The target is a tail protein from a viral metagenome, possibly a single domain of it: MGKINVAHPDLVGGAVTALHSHAGGGGGLVSYYAESPGDDSSNSTSWQTKLSLLVEEAGDYLVQWTYELRGSSTTYHRRSRVVHASFGETELANAQMEPRDNAPVEWMACSGFRKVALAVNDTIRIDYCSENATGTAYIRYAAICIIKL

The starting binder is an antibody Fv: VH: EVQLQESGPSLVKPSQTLSLTCSVTGDSVSKGLWSWIRKFPGNKLEYMGYILFYGYTYYHPSLKSRISITRDTSKNQHYLQLSSVTTEDTATYYCANNGLLYWGEGTLVTVSA VL: DIVLTQSPATLSVTPGDSVSLSCRASQSIGSYLHWYQQKSHESPRLLIKYASELLSGIPSRFSGSGSGTDFTLSINSVETEDFGMYFCQQSGALPLTFGGGTKLEIK

Backbone model:
């Protein structure tokens, strides 16, 4: 299995529970994991960060994410994105949840992956926001896993 | 456009604490990663450390016992404190964003009696 | 710490000359090497990221090459505005480190 690295302190809205690193050699995998499983919310129209995974080792990665998103409004969209922050920001994914007239509390699952070259001090983030301050966006079960290729 | 500006005293006495402020416009300290770098006389650059928006920090091992990086999201600022300074800490201090794409103008801090 | 060694320390040239600046890493850093220009009384300006990717707004006379341990910044037909310090910086491992710089000066 390889060695396990102790993760960084708690991230916004959750805790990093485990990191896995497989030392060199011809078949080991290096991976990092962060999660923020709890419920968080915001009525901000500016991007709020739910989870950030710091890259501590440069390389090419398979970047994977998951989270659930819902809103309180029957009028305003809730938005989320997954961002690779390096010299600038690159959106790896963008999701917008349309309001539902009679079921604003239903959760939408969002997940995906990308192959991304990552440098030391890059981060992978999950951000969310509401379209309008009178609506609230809710997010939960956020996790990011990156596997060095 | 993102702009960063360092401010603080230009002269600090040995054994005191050097304290600098980085003011950010065009981006938010409530997200991302914010760095401090210094340039010594003779053009040697040293990466000092960073703070992430949620408060997690990294410090260069040689500075770890003396350095503190903090932030105030309501003022959109982040701060460097370096304690127990000596003349060897004389340098131009820069703040920078993630990836070191945008740098402040730099502020020269001289440590002398 | 990964040591970046830049050579030459000083390069004196006439505008119109073509030059190459060297940066060598003490261990392999893949393509995680970046080039900055710093003119007198200015902050560093990123020219090239990931060894060879020219940033938007940087003149095409600048180019970068290399991977692993040996990297080169090239300037074709140096202009008077190009004089100043050039630094390489690696993001392959913490701590981030910089080279000692090459001063490009007018002959």

The site considered here comprises target strand residues T49, S52, L54, G59, D60, A85, E89, A117, L118, N121, D122, T123 and R125, together with loop residues A58, S86, F87, G88, A119 and V120. Binder residues are always labelled heavy or light, and residues without either label belong to the target. Numbering is sequential along each chain and follows no antibody scheme.

All structures and effects of mutation are computational predictions, not measurements. Each trial is built on and compared with the best design so far, called the reference.

## Trial 1: heavy F53V/L101I and light L96D

These mutations alter hydrophobic residues in CDR-H2, CDR-H3 and CDR-L3. The starting Fv cannot be placed reliably on the target, so their original contacts are unknown. Probably, the combination leaves the binder holding the target less tightly. The variant's placement is also uncertain, and no contact can explain the result. The starting design remains the reference.

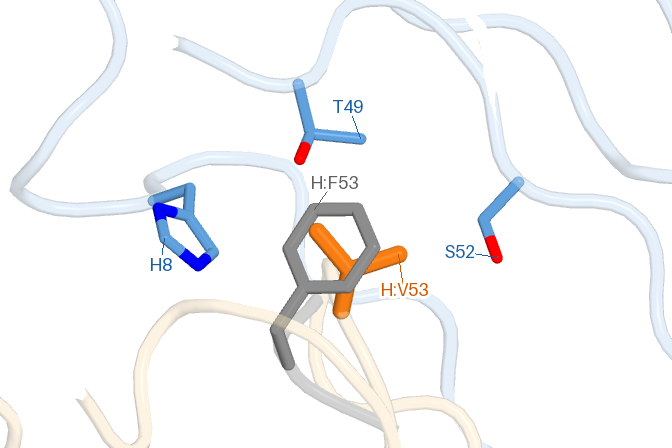
Heavy F53V is shown with the old side chain in gray, overlaid on the new pose, the new side chain in orange, and target H8, T49 and S52 in blue. The close-ups each come from a single predicted structure, whose polar contacts are dashed; the text goes by what most predictions agree on, which may be fewer bonds.

## Trial 2: light L94N

A CDR-L3 leucine with no assignable contacts becomes asparagine, which is similar in size but polar. Predicted binding, given this mutation, rises sharply. Light N94 rests against V120 and hydrogen-bonds to N121. Its amide offers a polar pairing that a leucine side chain cannot, which plausibly helps settle the Fv in one orientation. The mutation is carried forward.

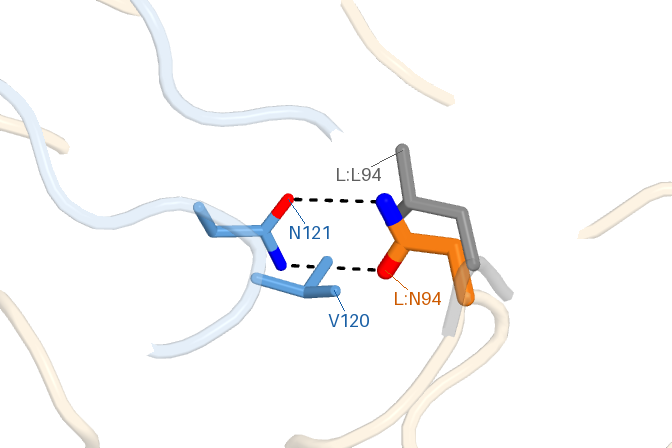
Light L94N is shown beside target V120 and N121.

## Trial 3: heavy N98Q

Heavy N98 in CDR-H3 only grazes A85, S86 and F87, and glutamine lengthens it by one methylene. Computed affinity following the mutation turns out higher. Heavy Q98 lies against A85 and hydrogen-bonds to T123 and to the backbones of A85 and N121. Elsewhere, heavy K31 gains a salt bridge with E89, while heavy Y50 loses a hydrogen bond to N121. The extra reach likely brings the amide within range of partners that asparagine misses. This variant becomes the reference.

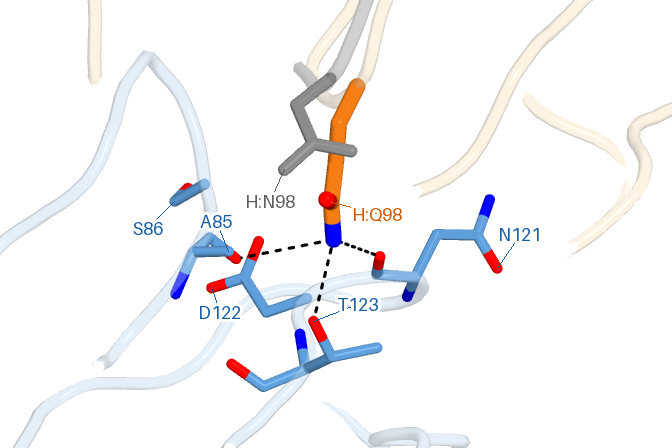
Heavy N98Q is shown among target A85, S86, N121, D122 and T123.

## Trial 4: heavy L52Y

Tyrosine replaces a CDR-H2 leucine that sits against L54. For this variant, modelled affinity relative to the reference stays about level. Heavy Y52 keeps the L54 contact, reaches T123 and hydrogen-bonds to S52. Heavy Y54 also meets S52 and bonds to its backbone, but the bridge from heavy K31 to E89 disappears. The new hydrogen bonds may do little more than replace those made with water. The mutation is not retained.

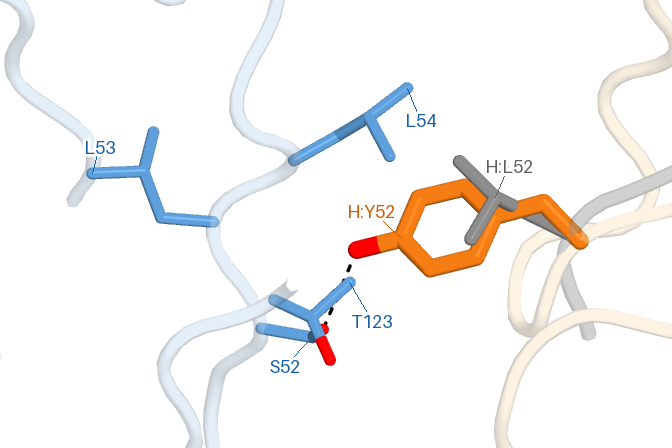
Heavy L52Y is shown with target S52, L53, L54 and T123.

## Trial 5: light A93P

Light A93 in CDR-L3 makes only glancing contact with V120. If the binder is given proline here, it will likely bind the target no differently. Light P93 is just as marginal to the interface, suggesting that this position contributes little and tolerates a more constrained backbone. The reference keeps alanine.

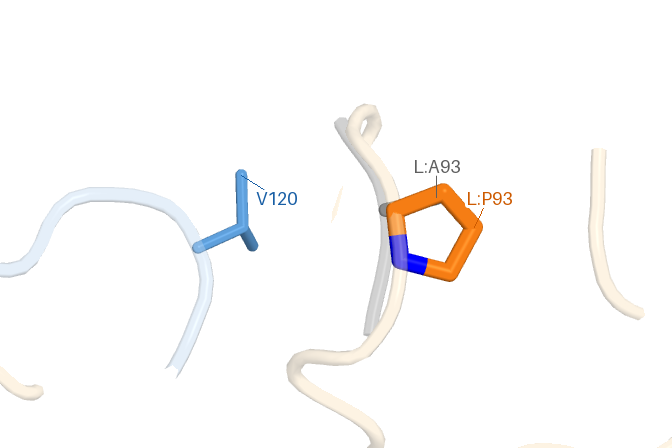
Light A93P is shown near target V120.

## Trial 6: heavy Y50T

Heavy Y50 in CDR-H2 leans on N121 and is shortened to threonine. Probably, this leaves the binder gripping the target less tightly. Heavy T50 scarcely reaches N121, and the salt bridge between heavy K31 and E89 is lost. A small branched side chain presumably cannot cover the target asparagine as a broad ring does. Tyrosine stays.

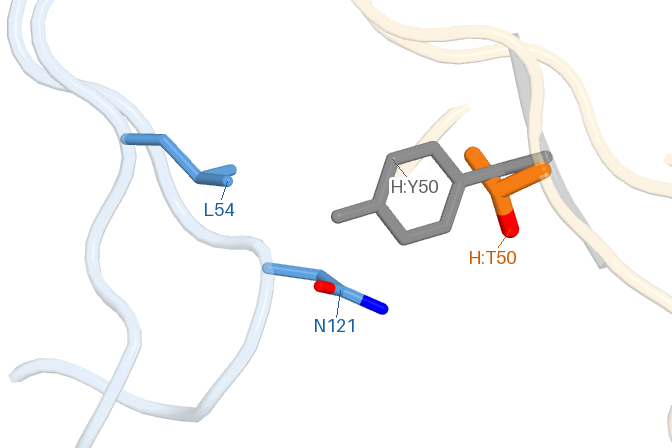
Heavy Y50T is shown with target L54 and N121.

## Trial 7: heavy V29I/Y56Q and light G92A

Heavy V29 in CDR-H1 has no persistent target contact, heavy Y56 in CDR-H2 rests on L54, and light G92 in CDR-L3 brushes A58 and V120. Given these mutations, predicted binding rises. Heavy I29 remains out of contact, heavy Q56 only skims L54, and light A92 touches the same residues as faintly as before. The contacts do not explain the gain. Altered loop conformation or rigidity is possible, but no single mutation can be credited. All three enter the reference.

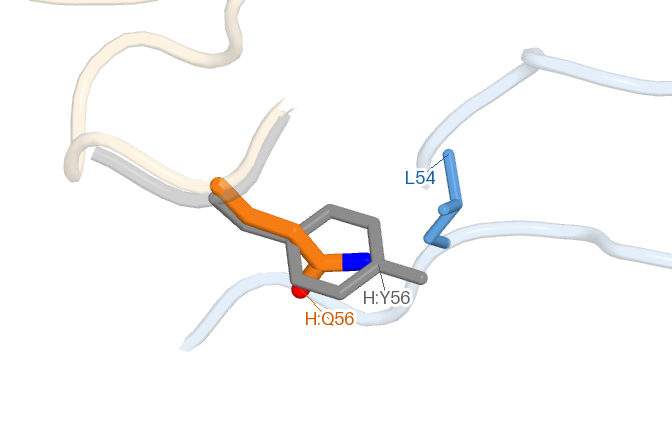
Heavy Y56Q is shown beside target L54.

## Trial 8: heavy G32D

Aspartate replaces a CDR-H1 glycine that has no lasting contact with the target. Modelled affinity following this change turns out lower. Heavy D32 lies against R125, forms a salt bridge with it and hydrogen-bonds to T123, but also approaches the negatively charged E89. Heavy K31 now contacts R125 and lies near the like-charged R81, while heavy Y54 bonds to the S52 backbone. Charge repulsion, perhaps with the loss of glycine's flexibility, may outweigh the new bonds. The reference is unchanged.

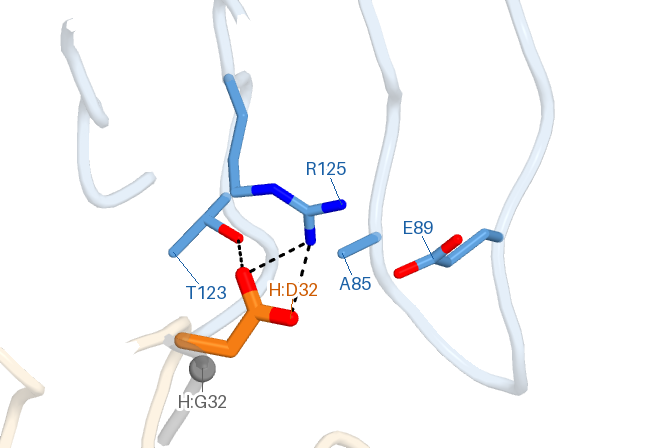
Heavy G32D is shown in overlay with target A85, E89, T123 and R125.

## Trial 9: light N94Y

Light N94, which hydrogen-bonds to N121, is enlarged to tyrosine. For this variant, expected affinity relative to the reference falls. Light Y94 still bonds to N121 and spreads over E56, V120 and N121. In addition, heavy Y47 bonds to N121, heavy Y50 meets L54, and light A92 forms a main-chain hydrogen bond with A58. These added contacts do not account for the decline, although they suggest that the bulky ring shifts the interface into a less favorable fit. Asparagine is kept.

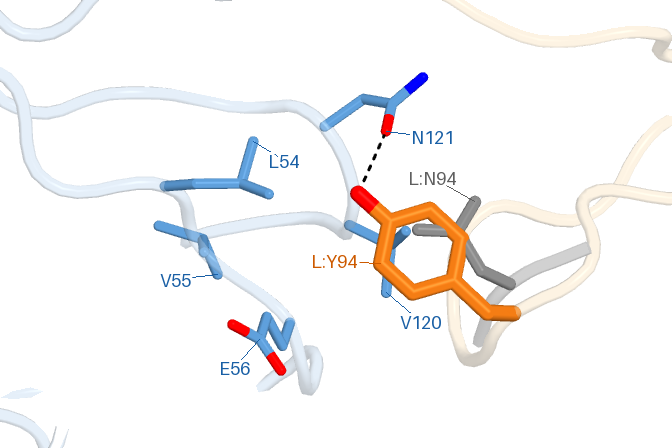
Light N94Y is shown in overlay with target L54, V55, E56, V120 and N121.

## Trial 10: heavy K31S

Heavy K31 in CDR-H1 forms the salt bridge with E89. With serine in its place, the binder will likely bind about as well as before. Heavy S31 has no such bridge and merely brushes T49. The ion pair therefore seems to add little, as is common where water competes for both charges. The reference retains lysine.

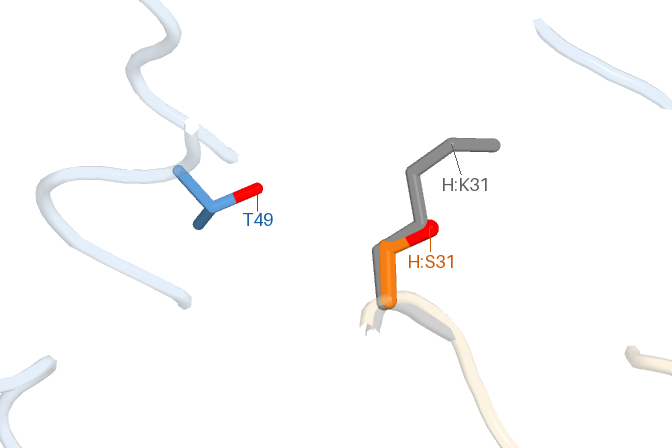
Heavy K31S is shown in overlay near target T49.

## Trial 11: heavy G32D/L52Y/F53L

In the reference, heavy G32 makes no steady contact, heavy L52 sits on L54, and heavy F53 covers T49 and S52. Probably, the three mutations leave the binder holding the target about as tightly.

Heavy D32 again engages T123 and R125 while lying close to E89. Heavy Y52 contacts S52, L54 and T123, hydrogen-bonding to the S52 side chain and the backbones of S52 and L54, whereas heavy L53 hardly reaches T49 and S52. Heavy L33 gains contact with L54, and heavy Y54 meets S52 and bonds to its backbone. The CDR-H2 changes may together offset the penalty seen with aspartate alone, but their shares cannot be separated. None of the three is retained.

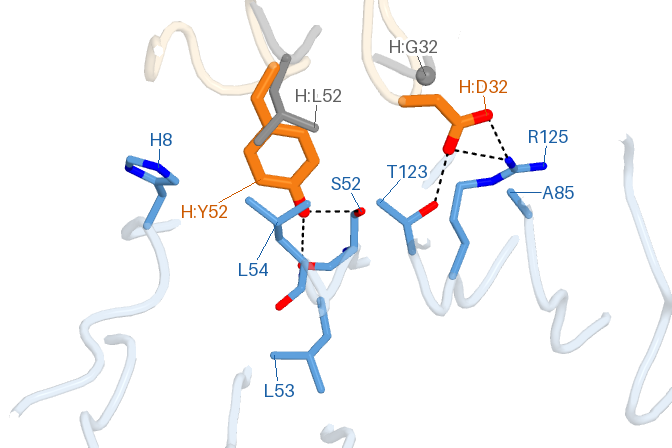
Heavy G32D/L52Y is shown in overlay with target residues including S52, L54, T123 and R125.

## Trial 12: heavy L33Y/Y50G and light Y32A

Heavy L33 and heavy Y50 both rest against N121. Light Y32 in CDR-L1 lies across A58, G59, L118 and A119, hydrogen-bonding to the backbones of G59 and L118. Computed binding, given these mutations, drops steeply.

Heavy Y33 contacts L54 and N121, but heavy G50 and light A32 disengage from the target. The hydrogen bonds from heavy Q98 to T123 and from light N94 to N121 also vanish. Heavy Y47 gains a bond to N121, heavy K31 meets R125, and heavy Q98 meets S86. Removing two aromatic side chains likely leaves gaps that these additions cannot fill, although the size of the loss cannot be pinned on one mutation. The reference stands.

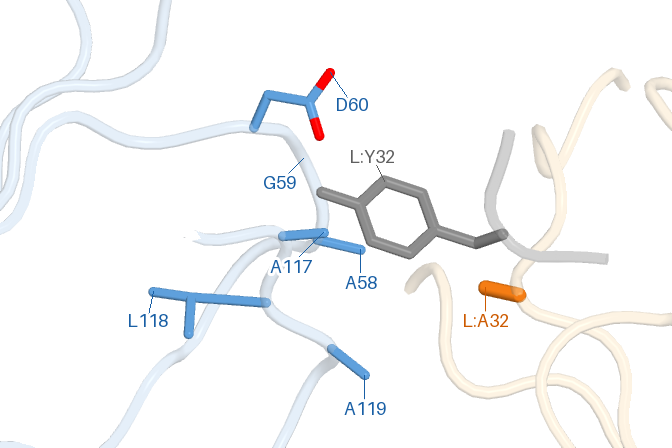
Light Y32A is shown with target A58, G59, D60, A117, L118 and A119.

## Trial 13: light Y32Q

The same light-chain tyrosine, spanning A58, G59, L118 and A119, now changes alone to glutamine. Predicted affinity turns out essentially unchanged. Light Q32 keeps contact with A58 and A119 and the bond to the L118 backbone, while light Y50 gains a bond to the A119 backbone. A long polar side chain apparently can stand in for the ring. The mutation is not carried forward.

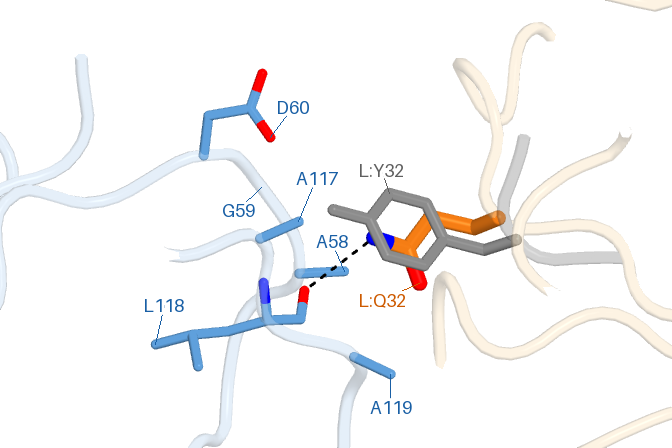
Light Y32Q is shown with target A58, G59, D60, A117, L118 and A119.

## Trial 14: light N94R

Arginine replaces the CDR-L3 asparagine that bonds to N121. For this variant, modelled affinity relative to the reference falls. Light R94 gives up that bond and lies against E56 without forming a salt bridge. Heavy Y47 bonds to N121, heavy Y50 meets L54, and light L96 meets V120. The heavy-chain changes echo those seen with light Y94, suggesting that large residues here force a similar unfavorable adjustment. Asparagine remains.

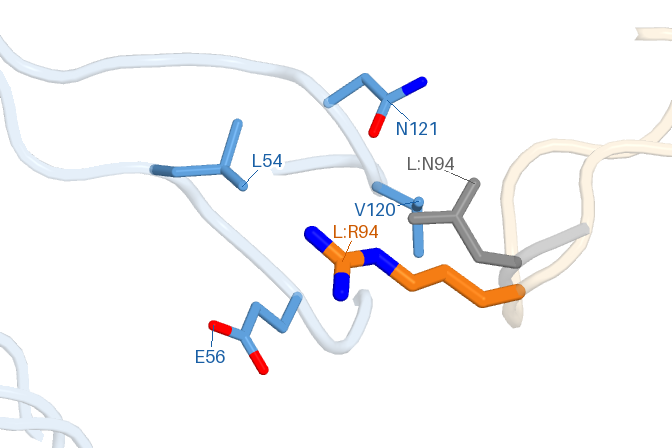
Light N94R is shown in overlay with target L54, E56, V120 and N121.

## Trial 15: heavy F53R

The ring of heavy F53 lies over T49 and S52. If the binder is given arginine here, it will likely bind the target worse. Heavy R53 keeps only the T49 contact, and heavy K31 comes close to the like-charged R81. Added positive charge may matter alongside the reduced coverage, since leucine makes little contact here yet is tolerated within the trial 11 combination. Phenylalanine is kept.

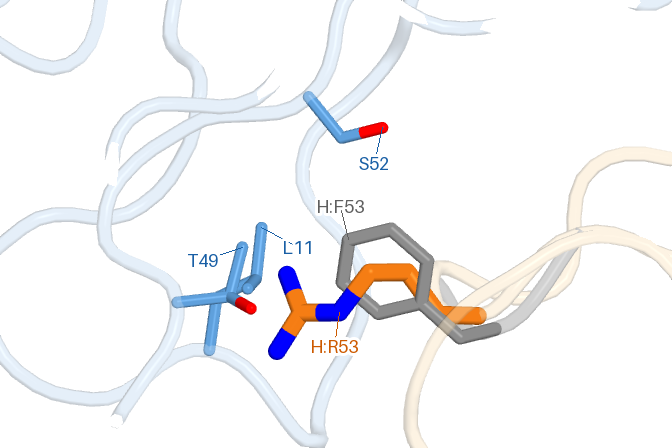
Heavy F53R is shown in overlay with target L11, T49 and S52.

## Final design and target preferences

The best design carries heavy V29I/Y56Q/N98Q and light G92A/L94N. Its interface is modelled with confidence, and it is predicted to bind far better than the starting Fv.

Its sequence is: VH: EVQLQESGPSLVKPSQTLSLTCSVTGDSISKGLWSWIRKFPGNKLEYMGYILFYGQTYYHPSLKSRISITRDTSKNQHYLQLSSVTTEDTATYYCANQGLLYWGEGTLVTVSA VL: DIVLTQSPATLSVTPGDSVSLSCRASQSIGSYLHWYQQKSHESPRLLIKYASELLSGIPSRFSGSGSGTDFTLSINSVETEDFGMYFCQQSAANPLTFGGGTKLEIK

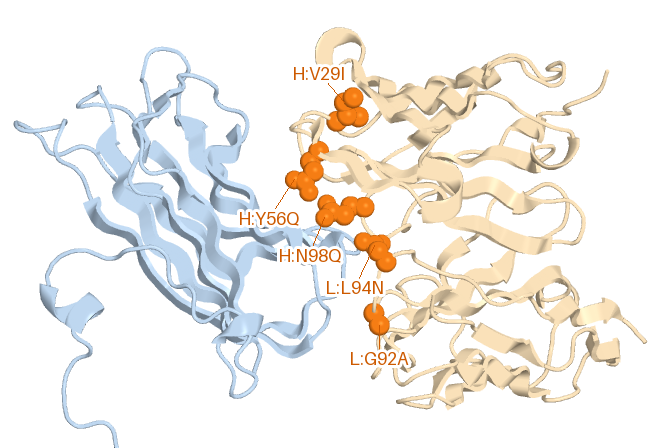
The final complex is shown with the target in pale blue, the binder in pale orange and the side chains that differ from the start as orange spheres.

The predictions favor neutral amides of suitable length around V120, N121 and T123. Light position 94 does best with a compact asparagine bonding to N121, and heavy position 98 with a glutamine that reaches T123 and the backbones of A85 and N121. Heavy L33 and heavy Y50 also rest on N121, with tyrosine preferred to threonine at the latter position, and light S91 pairs with V120 through the main chain.

Around this polar center, F87 is surrounded by heavy L101 and by light H34, light L46, light K49 and light Y50, the last also bonding to S86. None of these positions is tested alone. Light position 32 accepts tyrosine or glutamine, either of which reaches the L118 backbone. Heavy position 52 accepts leucine or tyrosine against L54, and heavy position 53 favors phenylalanine over arginine at T49 and S52. The salt bridge from heavy K31 appears dispensable.

The predictions disfavor leucine or large side chains at light position 94, aspartate introduced alone at heavy position 32 beside E89, and the combination that strips the rings from heavy Y50 and light Y32. They also give no consistent reward for extra contacts, which seem to count for less at this site than a side chain of fitting size and polarity.